Client: The target is a DUF177 domain-containing protein from Desulfomicrobiaceae, possibly just one domain of it.

Target sequence: MTEHWIALTDLPAHGREFSFADQEIWQETWRSFGMDFAAHTPLEAVFTVTPQKDGFLIRGRLRGAVRAICDRCAEEAVLTIDHAFDEFEAIADIHEDDGEESHLRPLDAGFALDAAGMLWEQFVLALPAQVLCSDSCQGLCPMCGVNKNHESCQCSKETPLARALAARGFSTPK

Starting binder: NKALEKWRKFLPRIGKKLRRRGAPDWEIEKILNRFLWRAFPREDVSPSEIAEIIEEFHEKNPRYKYYRRERRQ

Predicted structure:
Amino acid sequence: MTEHWIALTDLPAHGREFSFADQEIWQETWRSFGMDFAAHTPLEAVFTVTPQKDGFLIRGRLRGAVRAICDRCAEEAVLTIDHAFDEFEAIADIHEDDGEESHLRPLDAGFALDAAGMLWEQFVLALPAQVLCSDSCQGLCPMCGVNKNHESCQCSKETPLARALAARGFSTPK
Amino acid sequence: NKALEKWRKFLPRIGKKLRRRGAPDWEIEKILNRFLWRAFPREDVSPSEIAEIIEEFHEKNPRYKYYRRERRQ
């Protein structure tokens, strides 16, 4: 299990800044979720945790780049991550009745934050709807499988009906 | 499938966060489907297995619960 806990004891009223740059945790997490990502530039976060009466305010930014598989042509894509987040972790949510909702854990004196888990959520929220190698990606031909970014094919020129008629001798034989 | 079980436990966190922000059901379903289909090629996981995970989320986290709470605040 990939974890990185930060103690939230003795926080000043205006908050304290934290950073997260552990690239091995990212790699282990991607693998465990079945995602074939690799770092292109290091993924790093800087965030401030500010105490409130009933929880903690977490504000920051996740930056870096990952290599991924293009959704249309299956070649490599580079995704730039530059994601701002502003989250609240309520102390009341520490209860585990309806699942693992809270990134807080009680300590003998105060609380700890699961930074790896919180940042994993932010990474997933930062992913685009489609991972594309370029905005103009043509994808693969559904008939023959060629990568239309590099080649063209003749599949659209021959309809199934025309092919069936030719097979039955309805074309113009010579 | 250990990766599918990790996603099954994780996606409710994302779905609940989106609900608290007022996202409609169709937007949440789009986002959850995107992550599941990205993590699993179609030959590894069936459409019905994906649909079950989405349905389970909606059953456990009905929109009216979060909509009422938001309006009272």

Where does this minibinder sit?

Consultant: Its first two helices cover a hydrophobic patch formed by the target's Phe33, Trp120, Val124 and Leu125. Nearby are the target's acidic Asp71, Glu87, Glu101 and Glu121, and its loop from Leu127 to Val131. Every structure and binding verdict here comes from computation, not experiment. Each trial is compared with the parent sequence, the best design so far.

Client: Take binder Arg20 to Lys and Arg38 to Lys. Arg20 grazes the target's Asp93 and Glu101, while Arg38 touches Met35, Val131 and the Ile69 backbone and pairs with Asp71. Would the complex be more or less stable?

Consultant: About equally stable, by prediction, so the parent stays. Lys20 has no lasting contact, and binder Lys16 loses its salt bridge to the target's Asp98. Lys38 gives up the packing but keeps both polar links, which may be what matters most there.

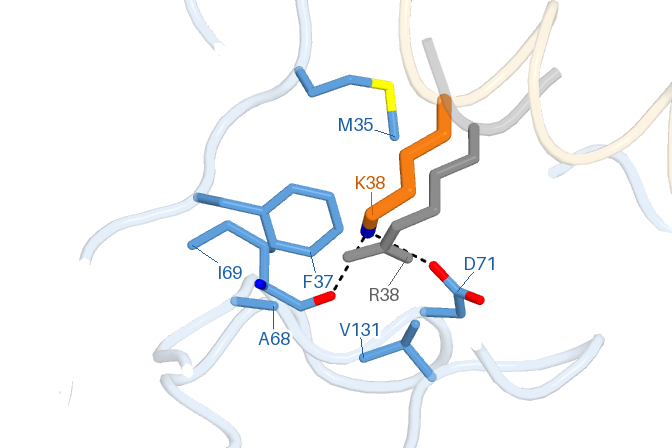
Arg38 to Lys near the target's Ile69 and Asp71, with the old side chain gray, the new one orange and target residues blue. Only one of the repeated predictions is pictured each time, with dashes for its possible hydrogen bonds; the text counts only contacts that most of the models share.

Client: Gain, loss or no change from Arg13 to Val, Leu18 to Gly and Phe35 to Leu? Arg13 engages the target's Glu100, His103 and Glu121, Leu18 brushes Leu125, and Phe35 rests on Val124 and Leu127.

Consultant: A large predicted loss, and the swaps are dropped. No reliable pose emerges, so the new contacts are unknown. Losing a salt bridge, putting flexible glycine in a helix and removing a ring could each contribute.

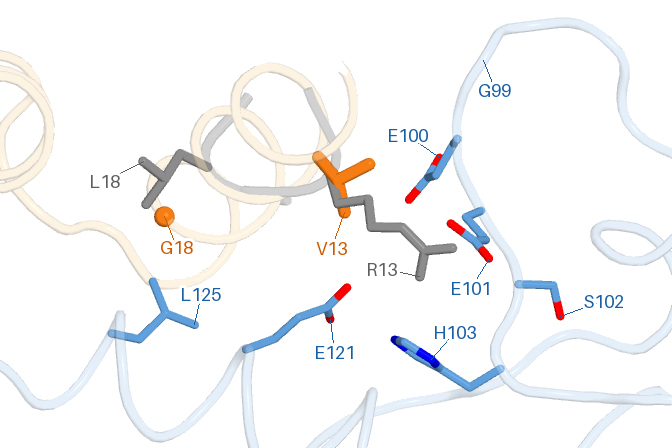
Arg13 to Val and Leu18 to Gly, with the target's Glu100, His103, Glu121 and Leu125.

Client: Do Arg13 to Lys, Ile14 to Leu and Phe35 to Tyr weaken the interaction? Ile14 lies against the target's Glu121 and Leu125, and the other two sit as before.

Consultant: No, the modelled interaction is essentially unaffected, and the parent stays. Lys13 touches the target's Glu100 and Glu101 without the old polar bonds, Leu14 keeps Leu125, and Tyr35 hydrogen-bonds to the Val124 backbone. Similar side chains seem acceptable, though gains and losses might cancel.

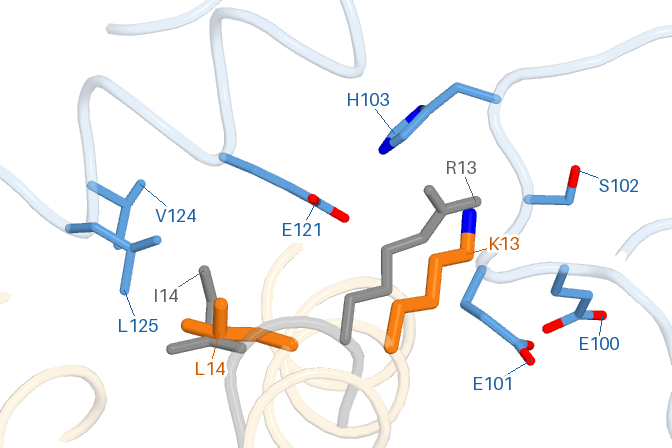
Arg13 to Lys and Ile14 to Leu, with the target's Glu100, Glu101, Glu121 and Leu125.

Client: Arg34, on the binder's second helix, touches only the target's Ala129. With Arg34 to Trp, would the complex be more or less stable?

Consultant: More stable in the prediction, and this becomes the parent sequence. Trp34 spreads over the target's Phe37, Leu127, Ala129, Gln130 and Val131, and hydrogen-bonds to Asp71 and the Ala129 backbone. Binder Leu18 and Lys30 also pick up packing. This largely nonpolar spot may suit an uncharged residue better than an arginine with no acidic partner.

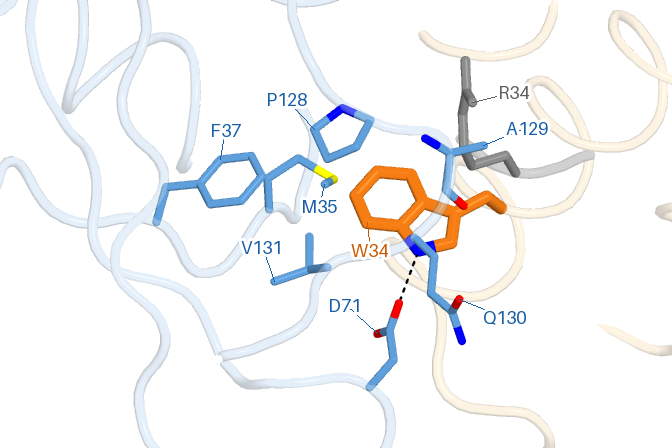
Arg34 to Trp, with the target's Phe37, Asp71, Ala129, Gln130 and Val131.

Client: Gain, loss or no change from Trp34 to Ala with Phe35 to His? Trp34 has those contacts, and Phe35 now meets the target's Met35, Val124 and Leu127.

Consultant: A predicted gain, and both swaps carry forward. Ala34 touches only the target's Ala129, and His35 keeps Val124 and Leu127. Binder Arg38 leaves the target's Met35, gaining Phe37 and hydrogen bonds to the Pro128 and Ala129 backbone. Perhaps the smaller neighbour lets it reach that loop, but neither swap can be credited alone.

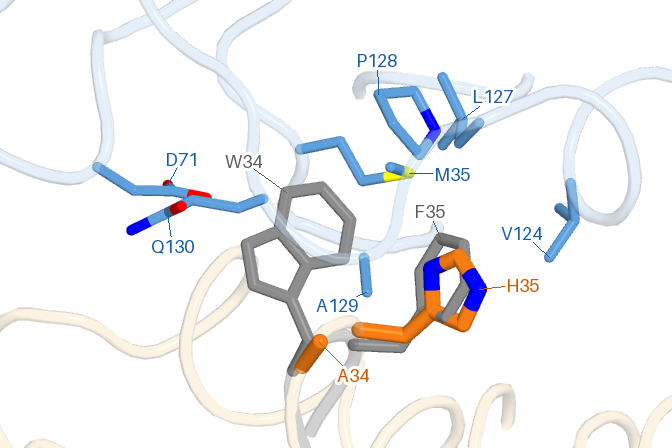
Trp34 to Ala and Phe35 to His, with the target's Val124, Leu127, Pro128 and Ala129.

Client: Do Lys6 to Arg and Ile14 to Val weaken the interaction? Lys6 leans on the target's Ser32 and Phe33, and Ile14 on Glu121, Val124 and Leu125.

Consultant: No, predicted binding is essentially unaffected, so neither is kept. Arg6 adds a hydrogen bond to the target's Ser32 backbone, while the shorter Val14 reaches only Val124. The effects may be small or may offset each other.

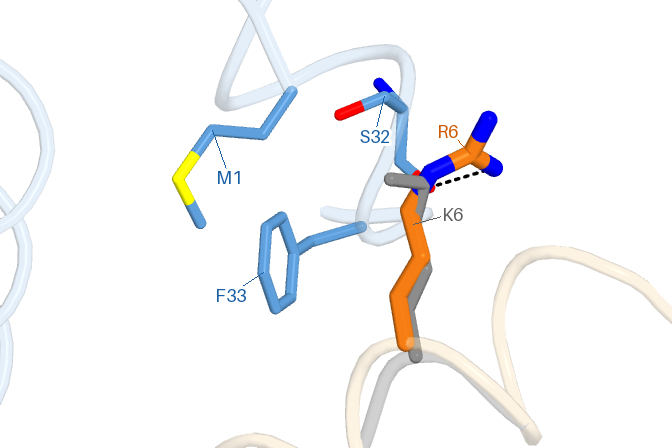
Lys6 to Arg beside the target's Ser32 and Phe33.

Client: Tyr67 sits in a binder loop without a persistent target contact. Would Tyr67 to Arg make the complex more or less stable?

Consultant: About equally stable, as modelled, and the parent stands. Arg67 finds no partner either, which probably explains the indifference.

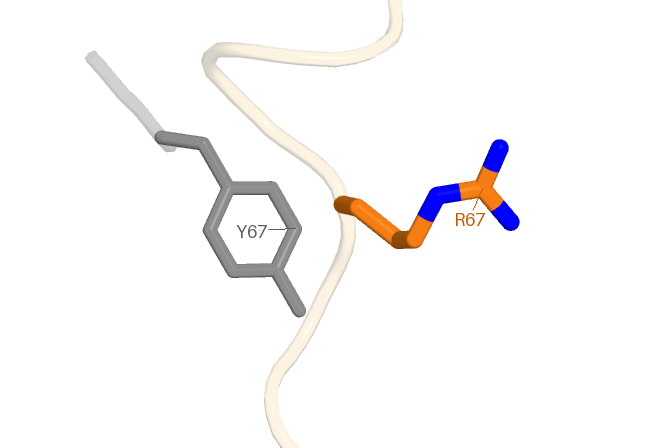
Tyr67 to Arg, with the old binder overlaid on the new pose and no target residue close enough to draw.

Client: Gain, loss or no change from Lys6 to Arg and Ile14 to Val, plus Lys17 to Ile? The first two start as before, and Lys17 touches the target's Leu125 and forms salt bridges with Glu87 and Glu121.

Consultant: A predicted loss, so the parent stays. Arg6 again bonds to the target's Ser32, Val14 meets Val124 and Leu125, and Ile17 retains only Leu125. The first two swaps are neutral together, which points to Ile17. It likely costs because a hydrocarbon side chain cannot pair with the two glutamates.

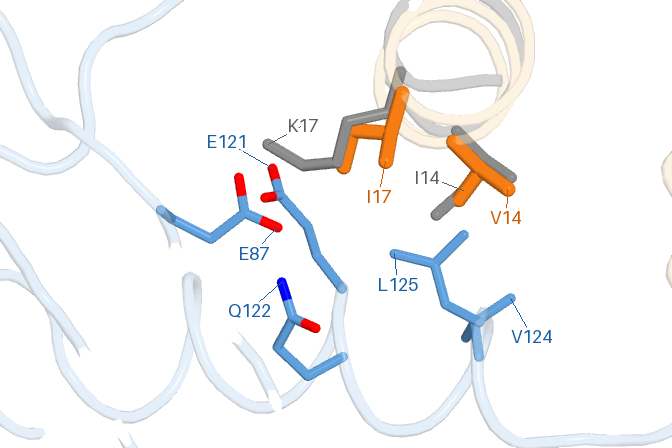
Lys17 to Ile and Ile14 to Val, with the target's Glu87, Glu121, Val124 and Leu125.

Client: Phe10 nestles among the target's Phe33, Trp120, Glu121 and Val124. Does Phe10 to Leu weaken the interaction?

Consultant: No, it is expected to be essentially unaffected, and Phe10 stays. Leu10 reaches the same residues, so a ring appears unnecessary here.

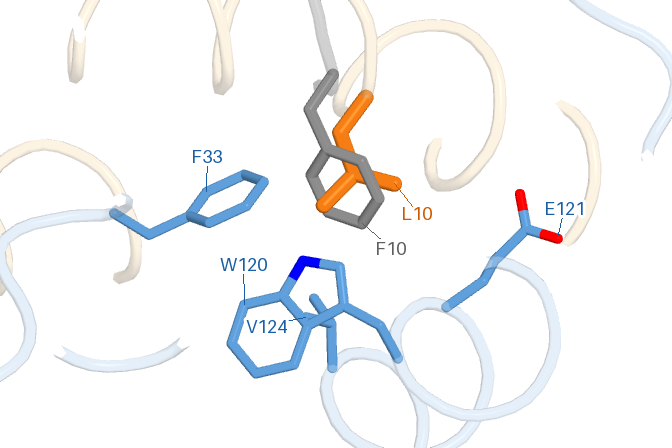
Phe10 to Leu among the target's Phe33, Trp120, Glu121 and Val124.

Client: From those same contacts, would Lys6 to Arg with Phe10 to Thr make the complex more or less stable?

Consultant: About equally stable, by computation, and neither is adopted. Arg6 bonds to the target's Ser32 backbone, while Thr10 only skims the patch. Binder Trp7 gains the target's Trp120 and Val124, and Arg13 pairs with Glu89, though Arg38 loses its bond to Pro128. Neighbours may be compensating for the smaller side chain.

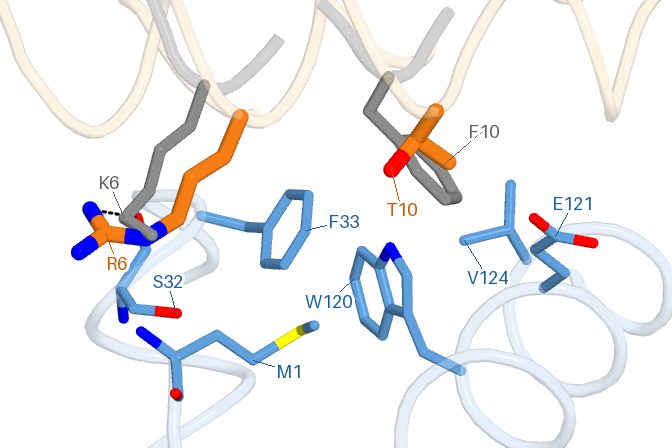
Lys6 to Arg and Phe10 to Thr, with the target's Ser32, Phe33, Trp120 and Val124.

Client: Gain, loss or no change from Lys6 to Arg, Phe57 to Val and Tyr67 to Arg? Lys6 lies on the target's Ser32 and Phe33. Phe57, in the third helix, and Tyr67 have no regular target contact.

Consultant: A predicted gain, and all three enter the parent sequence. Arg6 makes its hydrogen bond to the target's Ser32, while Val57 and Arg67 stay off the interface. That bond also appears in neutral trials, so contacts don't explain the gain. Val57 might alter the binder's own packing, but it is not tested alone.

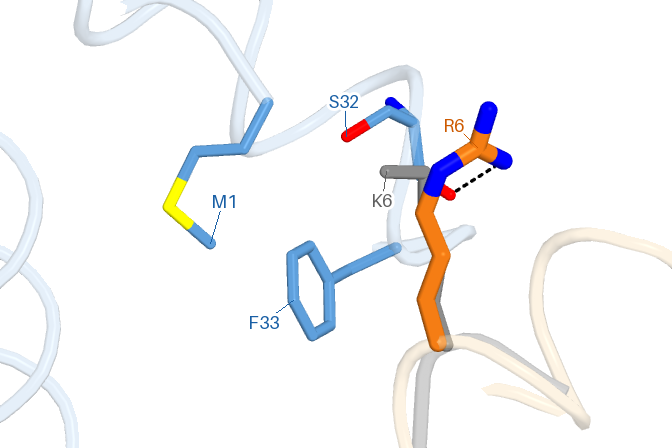
Lys6 to Arg, with the target's Met1, Ser32 and Phe33.

Client: Do Phe10 to Thr, Pro12 to Phe and Ile14 to Val weaken the interaction? Phe10 and Ile14 cover the target's hydrophobic patch, and Pro12 has no stable contact.

Consultant: Yes, they greatly weaken the predicted interaction and are discarded. Thr10 keeps only the target's Trp120, Val14 retains the old contacts, and Phe12 makes none. Binder Trp7 gains packing, but Ala3 leaves the target's Phe33 and Arg6 leaves Ser32. Thr10 and Val14 are each tolerated in earlier trials, so either their combination or replacing proline may unsettle the first helix.

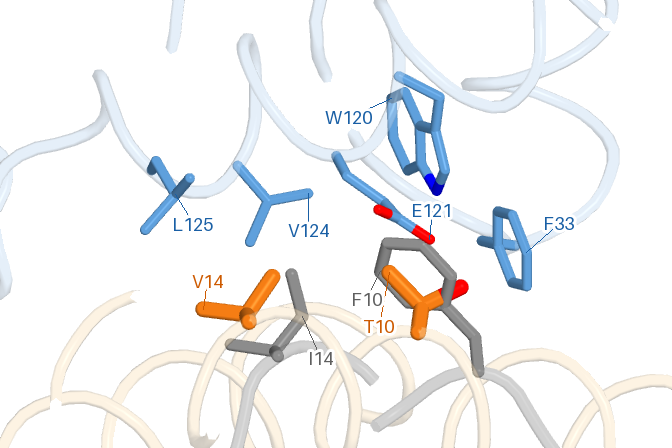
Phe10 to Thr and Ile14 to Val, with the target's Phe33, Trp120, Val124 and Leu125.

Client: Arg21 forms a salt bridge with the target's Glu87. Would Arg21 to Lys make the complex more or less stable?

Consultant: About equally stable in the model, so Arg21 remains. Lys21 loses the bridge, which suggests it is dispensable, perhaps because binder Lys17 also pairs with that glutamate.

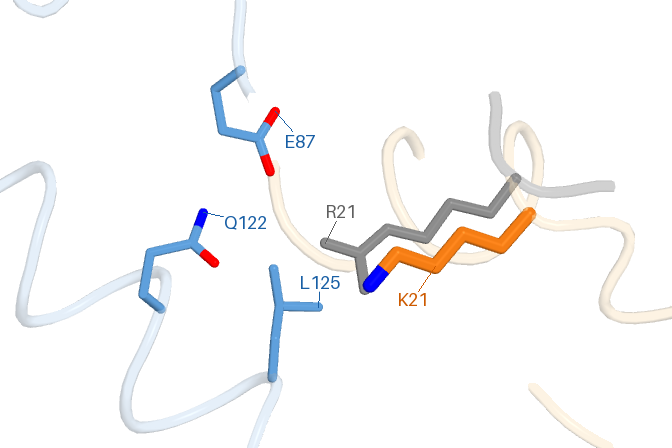
Arg21 to Lys near the target's Glu87, Gln122 and Leu125.

Client: Gain, loss or no change from Ala3 to Phe with Trp26 to Asp? Ala3 sits against the target's Phe33, and Trp26 has no sustained contact.

Consultant: A predicted loss, and the parent stays. Phe3 meets the target's Ser32 and Gly34 instead of Phe33, and Asp26 has no partner. The ring may fit poorly, or aspartate may disturb the second helix or be repelled by this acidic target. The trial cannot separate these.

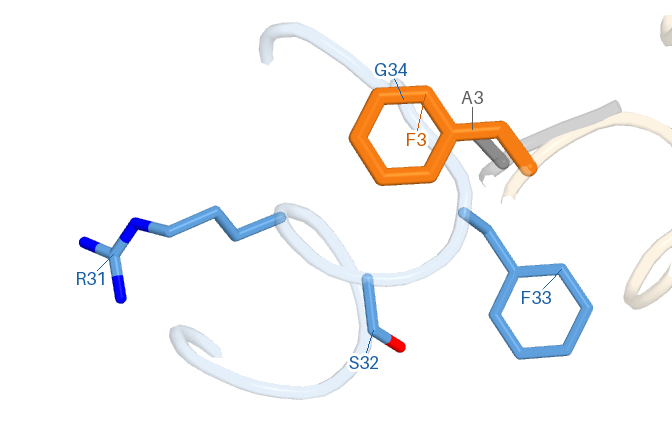
Ala3 to Phe beside the target's Ser32, Phe33 and Gly34.

Client: Do Pro12 to Phe and Ile14 to Val weaken the interaction? Pro12 is off the interface, and Ile14 touches the target's Glu121, Val124 and Leu125.

Consultant: Yes, predicted binding weakens greatly, and neither is kept. Phe12 again contacts nothing, Val14 merely grazes the target's Glu121, and binder Ala3 loses Phe33. Since Val14 is tolerated in an earlier parent, suspicion falls on Phe12, though it is never tried alone. Proline may shape the helix so that both ends meet the target.

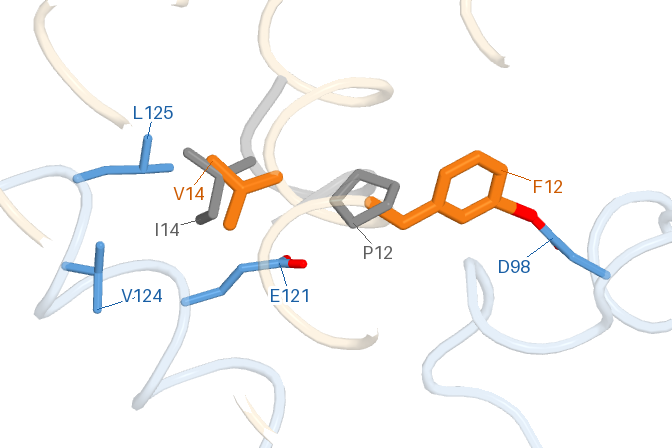
Ile14 to Val and Pro12 to Phe, with the target's Glu121, Val124 and Leu125.

Client: Which design is best overall?

Consultant: The one carrying Lys6 to Arg, Arg34 to Ala, Phe35 to His, Phe57 to Val and Tyr67 to Arg. Its predicted binding is far better than the start's, and its interface is modelled with confidence.

Final sequence: NKALERWRKFLPRIGKKLRRRGAPDWEIEKILNAHLWRAFPREDVSPSEIAEIIEEVHEKNPRYKYRRRERRQ

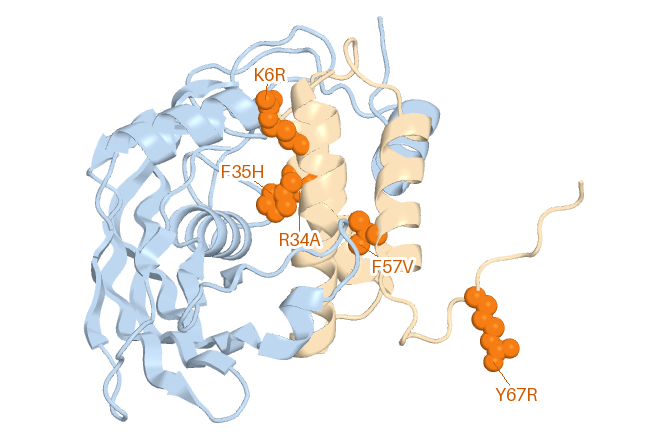
The whole final complex, with the target pale blue, the binder pale orange and side chains that differ from the start as orange spheres.

Client: So what does this target want from a binder?

Consultant: The predictions favor nonpolar cover for the target's Phe33, Trp120, Val124 and Leu125, supplied by binder Trp7, Phe10, Ile14 and Leu18, with some latitude in size at 10 and 14. They favor positive side chains facing the target's acids, most clearly Lys17 between Glu87 and Glu121, along with Arg13 near Glu121 and Arg38 at Asp71. Along the target's Leu127 to Val131 loop, they prefer an uncharged residue at binder position 34, with Ala34 beside His35 doing best.

They argue against a hydrophobic residue at 17 and against Phe12 with Val14. Val13, Gly18 and Leu35 fare badly as a group, and Phe3 with Asp26 also loses ground, though the individual culprits remain uncertain.